The target is an Hth domain-containing protein from Halobacteria: MPRERNEESGKYTERYPPDTFVTALEELSGAATTQEVADEVGCAYRTAFAKLSELEDAGEITSRTVGNAYLWHPVSAE

The starting antibody Fv has a heavy chain (HC) and a light chain (LC), each numbered sequentially: VH: QVQLVQSGAEVAKPGTSVKLSCKASGYNFDHYSYQWVKQRPGQGLEWIGTIIIEDGKTGYAQKFQGKATLTADKSSKTVYMHLSSLASEDSAVYYCARQHSDVATGFSYWGQGTSVTVSS VL: DIVMTQSHLSMSTSLGDPVSITCKASQDIDDYLAWYQQKPGQSPRRLIYSASDRAIGVPDRFTGSGAGTDFTFTISSVQAEDLAVYYCQQVESLPYTFGGGTKLEIK

Predicted starting complex, target first:
């Protein structure tokens, strides 16, 4: 659940558990566009893109360009 | 994994130039912009400029216009920074770092830094 | 250029205590704000991006908040390995300016 702007008077809550976006890819049968992941998680497009890019940077997922969109998928070495 | 490996330390005389390199590992080199950051001994971080790999466009902080020139070689996945007319104030550690070109989230990977010493 | 101001050059704290570091932008940068940790002799490491999102592998004791011009970075319970200089940076527009840094020390 996203943090509310004035929720908890300055206390922060967990925005996304660590495996949220990897789990979303698994729920989407292992490959998905940024928009599909955003819809699955219930987050903004920019948030999904940033989180997926971070996971790619860490080597947990990878992407390729399909047309004008990124298609994200887990590294298959699991 | 992703690594940014920078060239070795440089010792140079005033008035000369130096060319630093930063080699990226991994794939999708073209998806990123590469940043250069200066840090003098005991001082903070100072952004120098960026190069967008996809189209080669650059941007510089005004202080570094004419001092720094950024280039890239896609085939070797290497970015370069040329520093001209070296002076004592150019003695610093220089970092390369990267940010995704499509979404600005700050610099997710940093090189190990290259020390440049300008000796009189 | 957007000036990023960290009002404290250094802060002293005790192990286990919370600490908050502030950063102020000279103009509205929405949430295009990152926080970095730099330990002595090391490269900076990104801890927080988009003002409040933790980078992968960053412990949950590190949090960020704010939007617009006023931002806060908090360590909920300081550990020995948290002793470093902390920098904010705006990535809203070129040049991507850094704050001056805040050095965290243990009393």
């Amino acid at each position: 659940m996203p943090r509310e702007r004035n929720e908890e008077s300055g206390k922060y809550t967990e925005r996304y558990p660590p495996d949220t976006f990897v789990t979303a890819l698994e729920e989407l049968s292992g490959a998905a566009t940024t928009q599909e992941v955003a819809d699955e998680v219930g987050c903004a497009y920019r948030t999904a893109f940033a989180k997926l890019s971070e996971l790619e940077d860490a080597g947990e997922i990878t992407s390729r360009t399909v047309g004008n969109a990124y298609l994200w998928h887990p590294v298959s070495a699991e | 994994q992703v690594q940014l490996v920078q060239s070795g330390a440089e010792v140079a005389k005033p008035g000369t130039s130096v060319k630093l390199s930063c080699k990226a590992s991994g794939y999708n080199f073209d998806h990123y912009s590469y940043q250069w950051v200066k840090q003098r001994p005991g001082q903070g971080l100072e952004w120098i400029g960026t190069i967008i790999i996809e189209d080669g466009k650059t941007g510089y902080a005004q202080k570094f216009q004419g001092k720094a020139t950024l280039t890239a070689d896609k085939s070797s996945k290497t970015v370069y920074m040329h520093l001209s007319s070296l002076a004592s104030e150019d003695s610093a550690v220089y970092y390369c770092a990267r940010q995704h070109s499509d979404v600005a989230t700050g610099f997710s990977y940093w090189g190990q830094g290259t020390s440049v010493t300008v000796s009189s | 250029d957007i000036v990023m101001t960290q009002s404290h050059l250094s802060m002293s704290t005790s192990l286990g205590d919370p600490v908050s570091i502030t950063c102020k932008a000279s103009q509205d940068i929405d949430d295009y704000l990152a926080w970095y940790q730099q330990k002595p002799g090391q490269s900076p490491r990104r801890l927080i991006y988009s003002a409040s999102d933790r980078a992968i592998g960053v412990p949950d004791r590190f949090t960020g908040s704010g939007a617009g011009t006023d931002f806060t970075f908090t360590i909920s319970s300081v550990q020995a390995e948290d002793l470093a200089v902390y920098y904010c940076q705006q990535v809203e527009s070129l040049p991507y300016t850094f704050g001056g840094g805040t050095k965290l020390e243990i009393k």

Every structure and every effect on binding described here comes from computation, not from experiment.

What happens when the framework substitution LC Y49I is made? The modelled interaction stays about the same, so the starting design remains the parent. The tyrosine lies against target A50, K51 and E54 and hydrogen bonds to the latter two, while isoleucine reaches only A50. The binder shifts and brings HC T105 against target A50, which may offset the lost contacts.

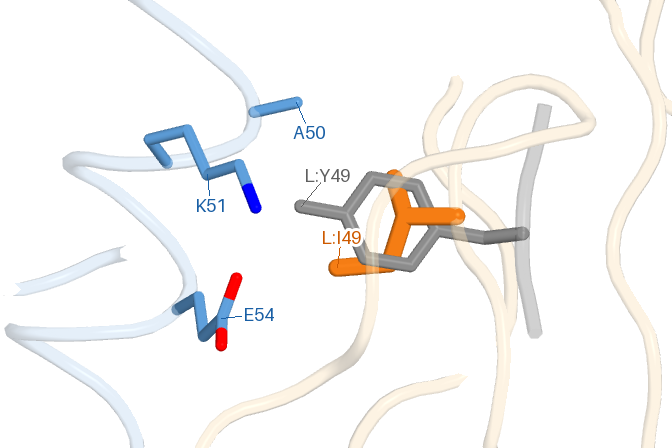
LC Y49I is shown with target A50, K51 and E54, with the old side chain in gray, the new one in orange and target residues in blue. In every panel, a dashed line is a polar contact in that particular model; the text follows the consensus of the predictions, so the two can differ.

How does LC D53Q, in CDR-L2, fare? It brings a predicted gain and becomes the parent. The aspartate forms a salt bridge with target R15 and touches K51. Glutamine gives up the bridge but, as the binder repositions, rests against target Y16, T47 and K51. A longer, neutral side chain seems to fit this patch better than a short acid.

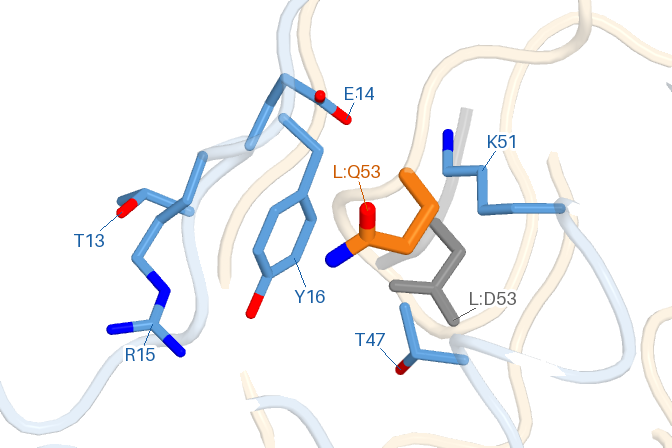
LC D53Q is shown with target T13, E14, R15, Y16, T47 and K51.

What does HC H31R do in CDR-H1? The modelled interaction gets much stronger, and the substitution is carried forward. Histidine touches and hydrogen bonds to target Y70. Arginine still lies against that ring, and it adds a salt bridge to target E56 and a hydrogen bond to S63. Its length and positive charge probably let it serve all three partners.

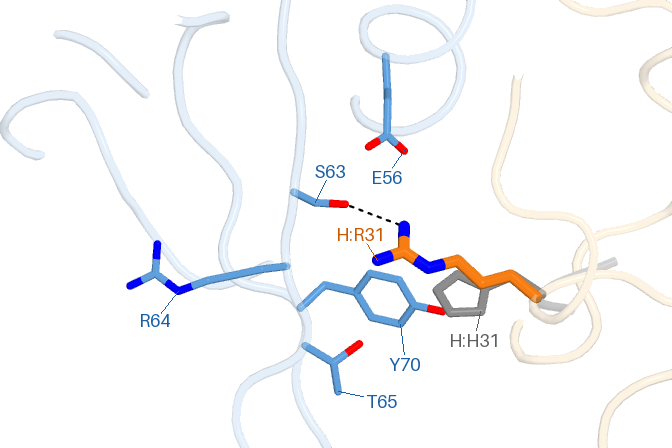
HC H31R is shown with target E56, S63, R64, T65 and Y70.

Is the neighboring HC Y32V helpful or harmful? It is predicted to be very harmful, and the parent stays. The tyrosine only grazes target D57, and valine makes no lasting contact. However, the binder moves, and HC R31 loses its bonds to target E56 and S63. The ring may matter mainly by holding the loop in place.

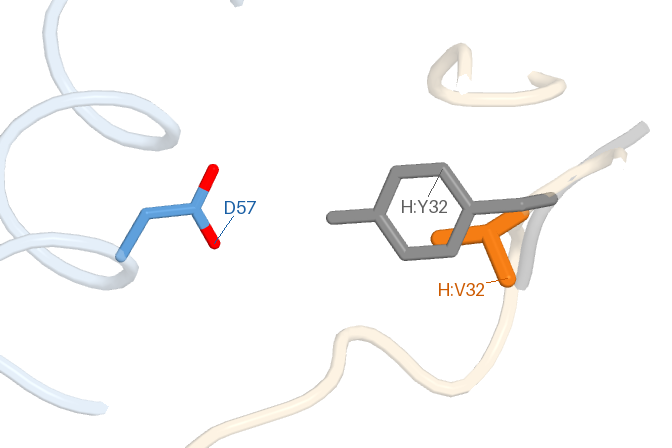
HC Y32V is shown with target D57.

What comes of HC D102W, in CDR-H3? The result is a large predicted loss, so it is dropped. Aspartate hydrogen bonds to target Y70, whereas tryptophan leans on N68 and Y70 without that bond. LC R54 also ends up near the like-charged target R15. Added bulk appears to be a poor trade for the polar contact.

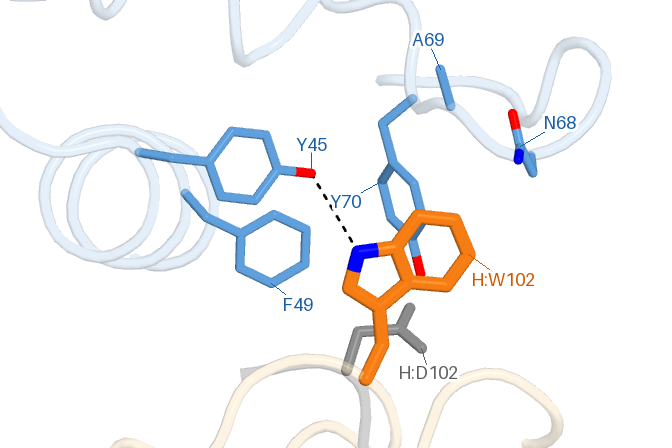
HC D102W is shown with target Y45, F49, N68, A69 and Y70.

How do two conservative substitutions, HC R98K and LC Y49F, work together? This design is far inferior by the score and is set aside. Lysine keeps the CDR-H3 salt bridge to target D57, but phenylalanine, lacking a hydroxyl, loses the hydrogen bond to target E54. HC R31 also loses its bridge to target E56, although new hydrogen bonds form with E56 and D57. Neither substitution can be blamed alone.

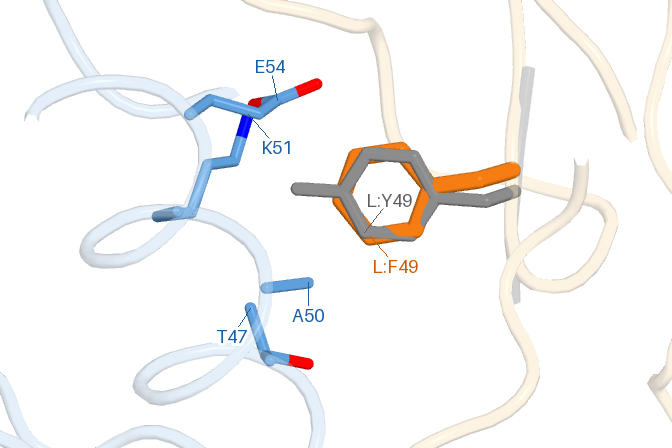
LC Y49F is shown with target T47, A50, K51 and E54.

What if HC R31H is paired with LC A55R in CDR-L2? The modelled interaction gets much weaker, and neither is kept. Histidine regains its hydrogen bond to target Y70 but gives up E56 and S63. LC R55, like the alanine it replaces, hardly reaches target E54. Undoing the earlier HC H31R gain is the likely main cause, and the effect of LC A55R itself is unclear.

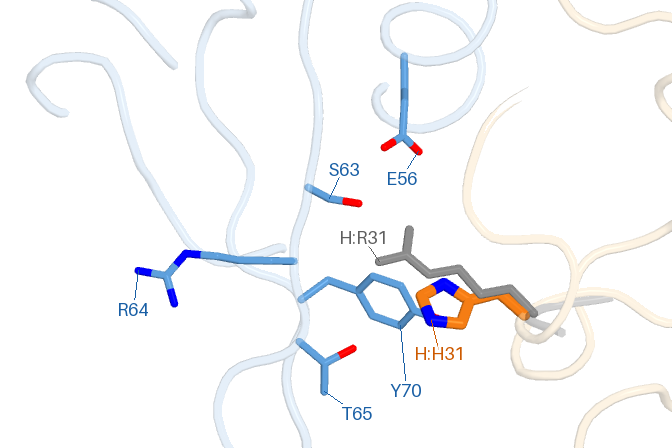
HC R31H is shown with target E56, S63, R64, T65 and Y70.

What about two valines in CDR-L2, LC A51V and LC R54V? Together they are expected to help, and this design becomes the parent. LC V51 meets target Y12, with which alanine has no steady contact. LC V54 keeps the backbone hydrogen bond to target K51 and settles against R15, plausibly an easier neighbor for valine than for another arginine. LC S50 trades its hydrogen bond with target R46 for one with R3, and LC S52 bonds to target R3 and the E14 backbone. The credit belongs to the pair.

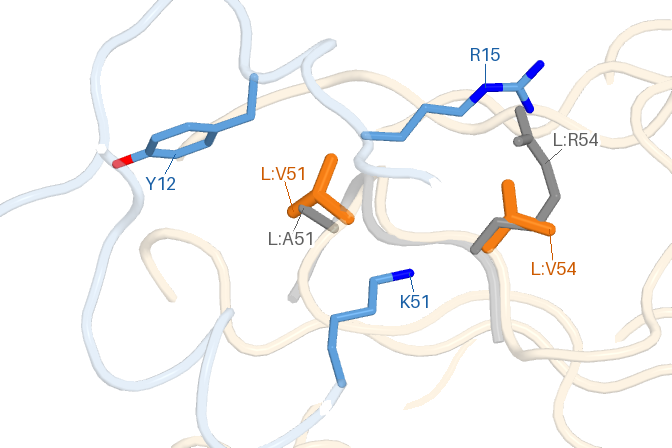
LC R54V and LC A51V are shown with target Y12, R15 and K51.

Where does combining HC D102N with LC Y49Q lead? It leads to a large predicted loss, leaving the parent unchanged. Asparagine only brushes target Y70, where aspartate makes a hydrogen bond. Glutamine retains target A50 but loses K51 and E54, and LC Q53 lets go of target R15 and the Y16 backbone. Both sites give up polar contacts, and their shares cannot be separated.

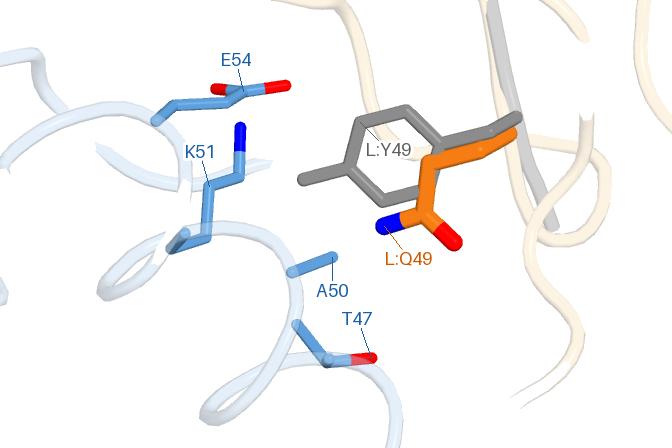
LC Y49Q is shown with target T47, A50, K51 and E54.

How does CDR-L2 respond to LC S52Y? The substitution is expected to hurt badly and is discarded. Serine hydrogen bonds to target R3 and the E14 backbone while touching T13, and tyrosine keeps only the T13 contact. LC D30 and D31 also lose their hold on target Y12, and LC D31 its bridge to R3. The ring probably crowds a spot suited to a small hydroxyl side chain.

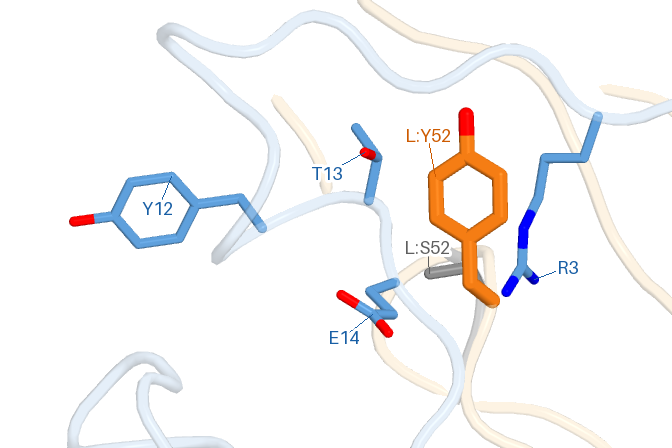
LC S52Y is shown with target R3, Y12, T13 and E14.

What is the effect of HC H100L in CDR-H3? It is predicted to be harmless but no real advance, so the parent stands. Histidine rests on target F49, while leucine lies against A50 and S53. HC R31 and D102 take up contact with target F49, though HC D102 loses its bond to Y70. These exchanges seem to cancel out.

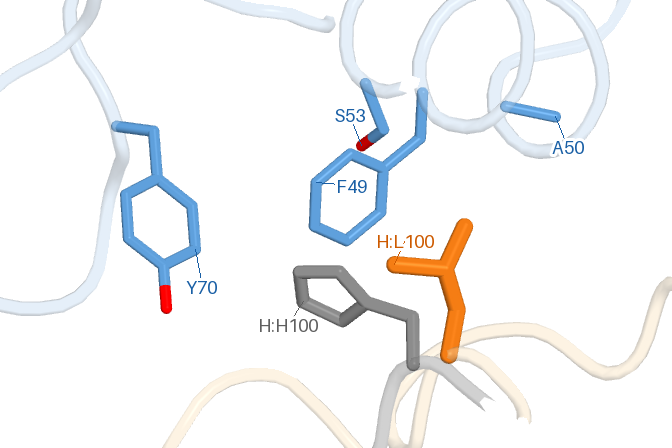
HC H100L is shown with target F49, A50, S53 and Y70.

What follows from LC D31G, in CDR-L1? The design is inferior by the score and is not kept. Aspartate forms salt bridges with both target R3 and R46 and touches Y12. Glycine offers only a backbone hydrogen bond to Y12. HC A104 loses its bond to target R46 as LC D30 gains one, but nothing appears to replace the negative charge between the two arginines.

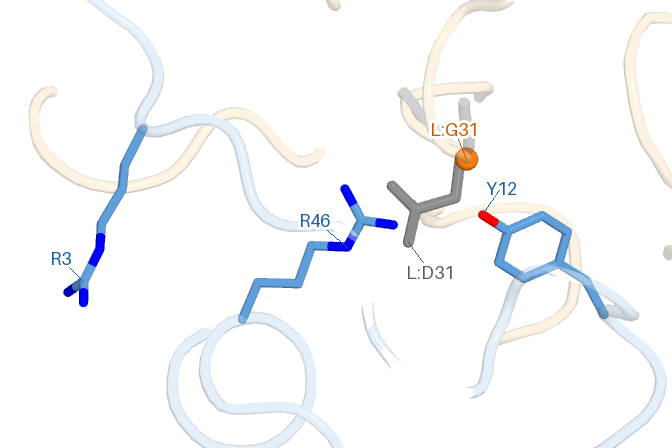
LC D31G is shown with target R3, Y12 and R46.

How do HC R98N and LC S50L fare as a pair? The modelled interaction weakens sharply, and the parent is retained. The short, neutral asparagine loses the salt bridge to target D57. Leucine, in CDR-L2, touches target R46 but lacks serine's backbone hydrogen bond to R3. The bonds from HC A104 to target R46 and from LC S52 to target R3 also disappear. Either substitution, or both, could be responsible.

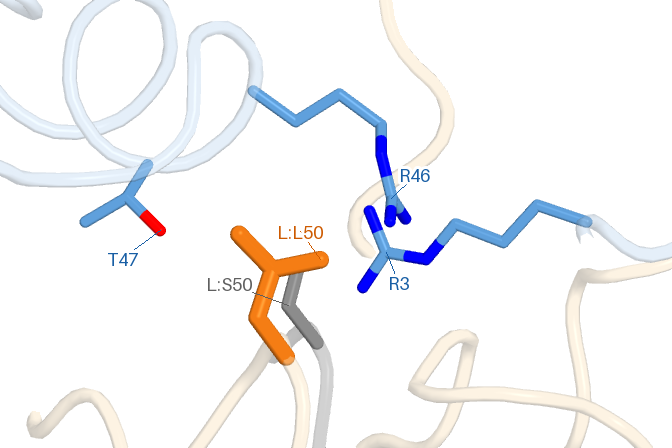
LC S50L is shown with target R3, R46 and T47.

What does reversing a charge with LC D31R do? It is predicted to be very harmful and is rejected. Arginine finds a salt bridge with target E4 and hydrogen bonds to Y12 and the R3 backbone. Yet the bridges to target R3 and R46 are gone, and LC S50 and S52 release R3. Taken with the glycine result, this suggests that the site favors an acid, and that a positive charge is worse than none.

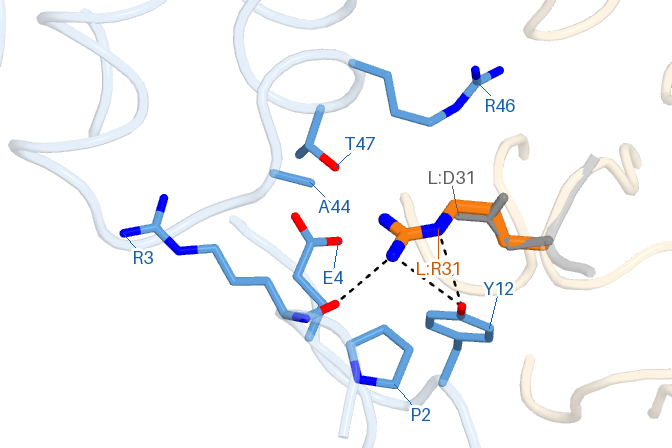
LC D31R is shown with target P2, R3, E4, Y12, A44, R46 and T47.

Does LC V51I, which adds one carbon, change anything? It gives a predicted loss, so valine stays. Both side chains touch target Y12, and that contact does not explain the difference. LC Q53 parts from target R15 and LC A67 from target R5, hinting that the extra bulk nudges its surroundings apart.

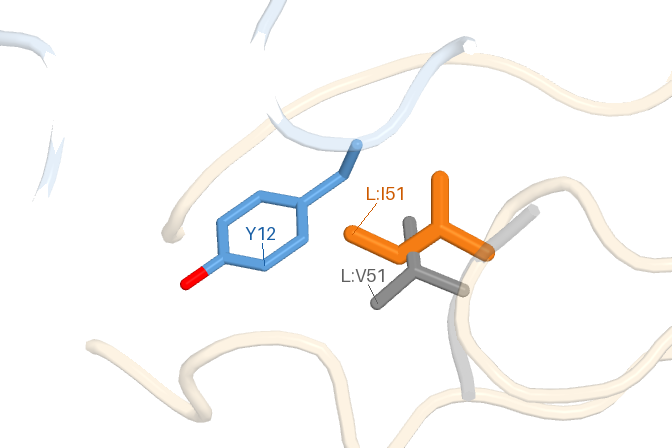
LC V51I is shown with target Y12.

How does LC Y49S compare with the parent? The modelled interaction gets weaker, and tyrosine is retained. Serine only skims target E54, giving up the ring's contacts with A50 and K51 and both hydrogen bonds. LC Q53 also loses contact with target R15, T47 and the Y16 backbone. The ring may support that neighbor, although isoleucine's neutral result in the starting design shows that tyrosine is not always required.

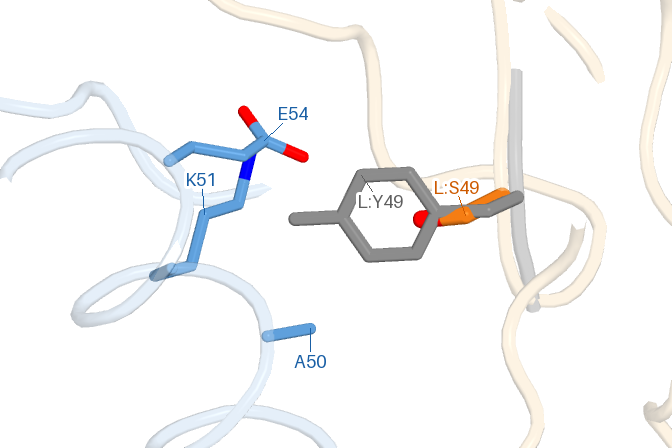
LC Y49S is shown with target A50, K51 and E54.

The best design overall carries HC H31R with LC A51V, D53Q and R54V. It is far superior to the start by the score, and its interface is predicted with confidence: VH: QVQLVQSGAEVAKPGTSVKLSCKASGYNFDRYSYQWVKQRPGQGLEWIGTIIIEDGKTGYAQKFQGKATLTADKSSKTVYMHLSSLASEDSAVYYCARQHSDVATGFSYWGQGTSVTVSS VL: DIVMTQSHLSMSTSLGDPVSITCKASQDIDDYLAWYQQKPGQSPRRLIYSVSQVAIGVPDRFTGSGAGTDFTFTISSVQAEDLAVYYCQQVESLPYTFGGGTKLEIK

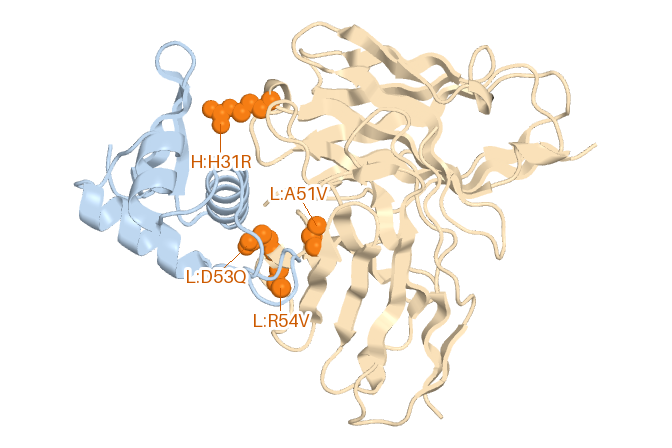
The final complex is shown with the target in pale blue, the binder in pale orange and the side chains that differ from the start as orange spheres.

What, then, does this target want from a binder? The predictions favor complementary charges at two sites: arginine at HC 31, reaching target E56, S63 and Y70, and aspartate at LC 31, between target R3 and R46. They also favor keeping HC Y32 as a likely loop support and HC D102 for its bond to target Y70. HC R98 pairs with target D57 and is safest left alone, though it is changed only alongside other substitutions. HC 100 accepts either histidine or leucine.

In and around CDR-L2, the predictions favor close fit. That means tyrosine at LC 49 against target A50, K51 and E54, a small serine at LC 52 for target R3 and E14, and neutral glutamine at LC 53. Valines at LC 51 and 54, favored as a pair, meet target Y12 and R15. The changes to avoid are extra bulk at LC 51, LC 52 or HC 102, a much smaller side chain at HC 32 or LC 49, and removal or reversal of the charge at LC 31.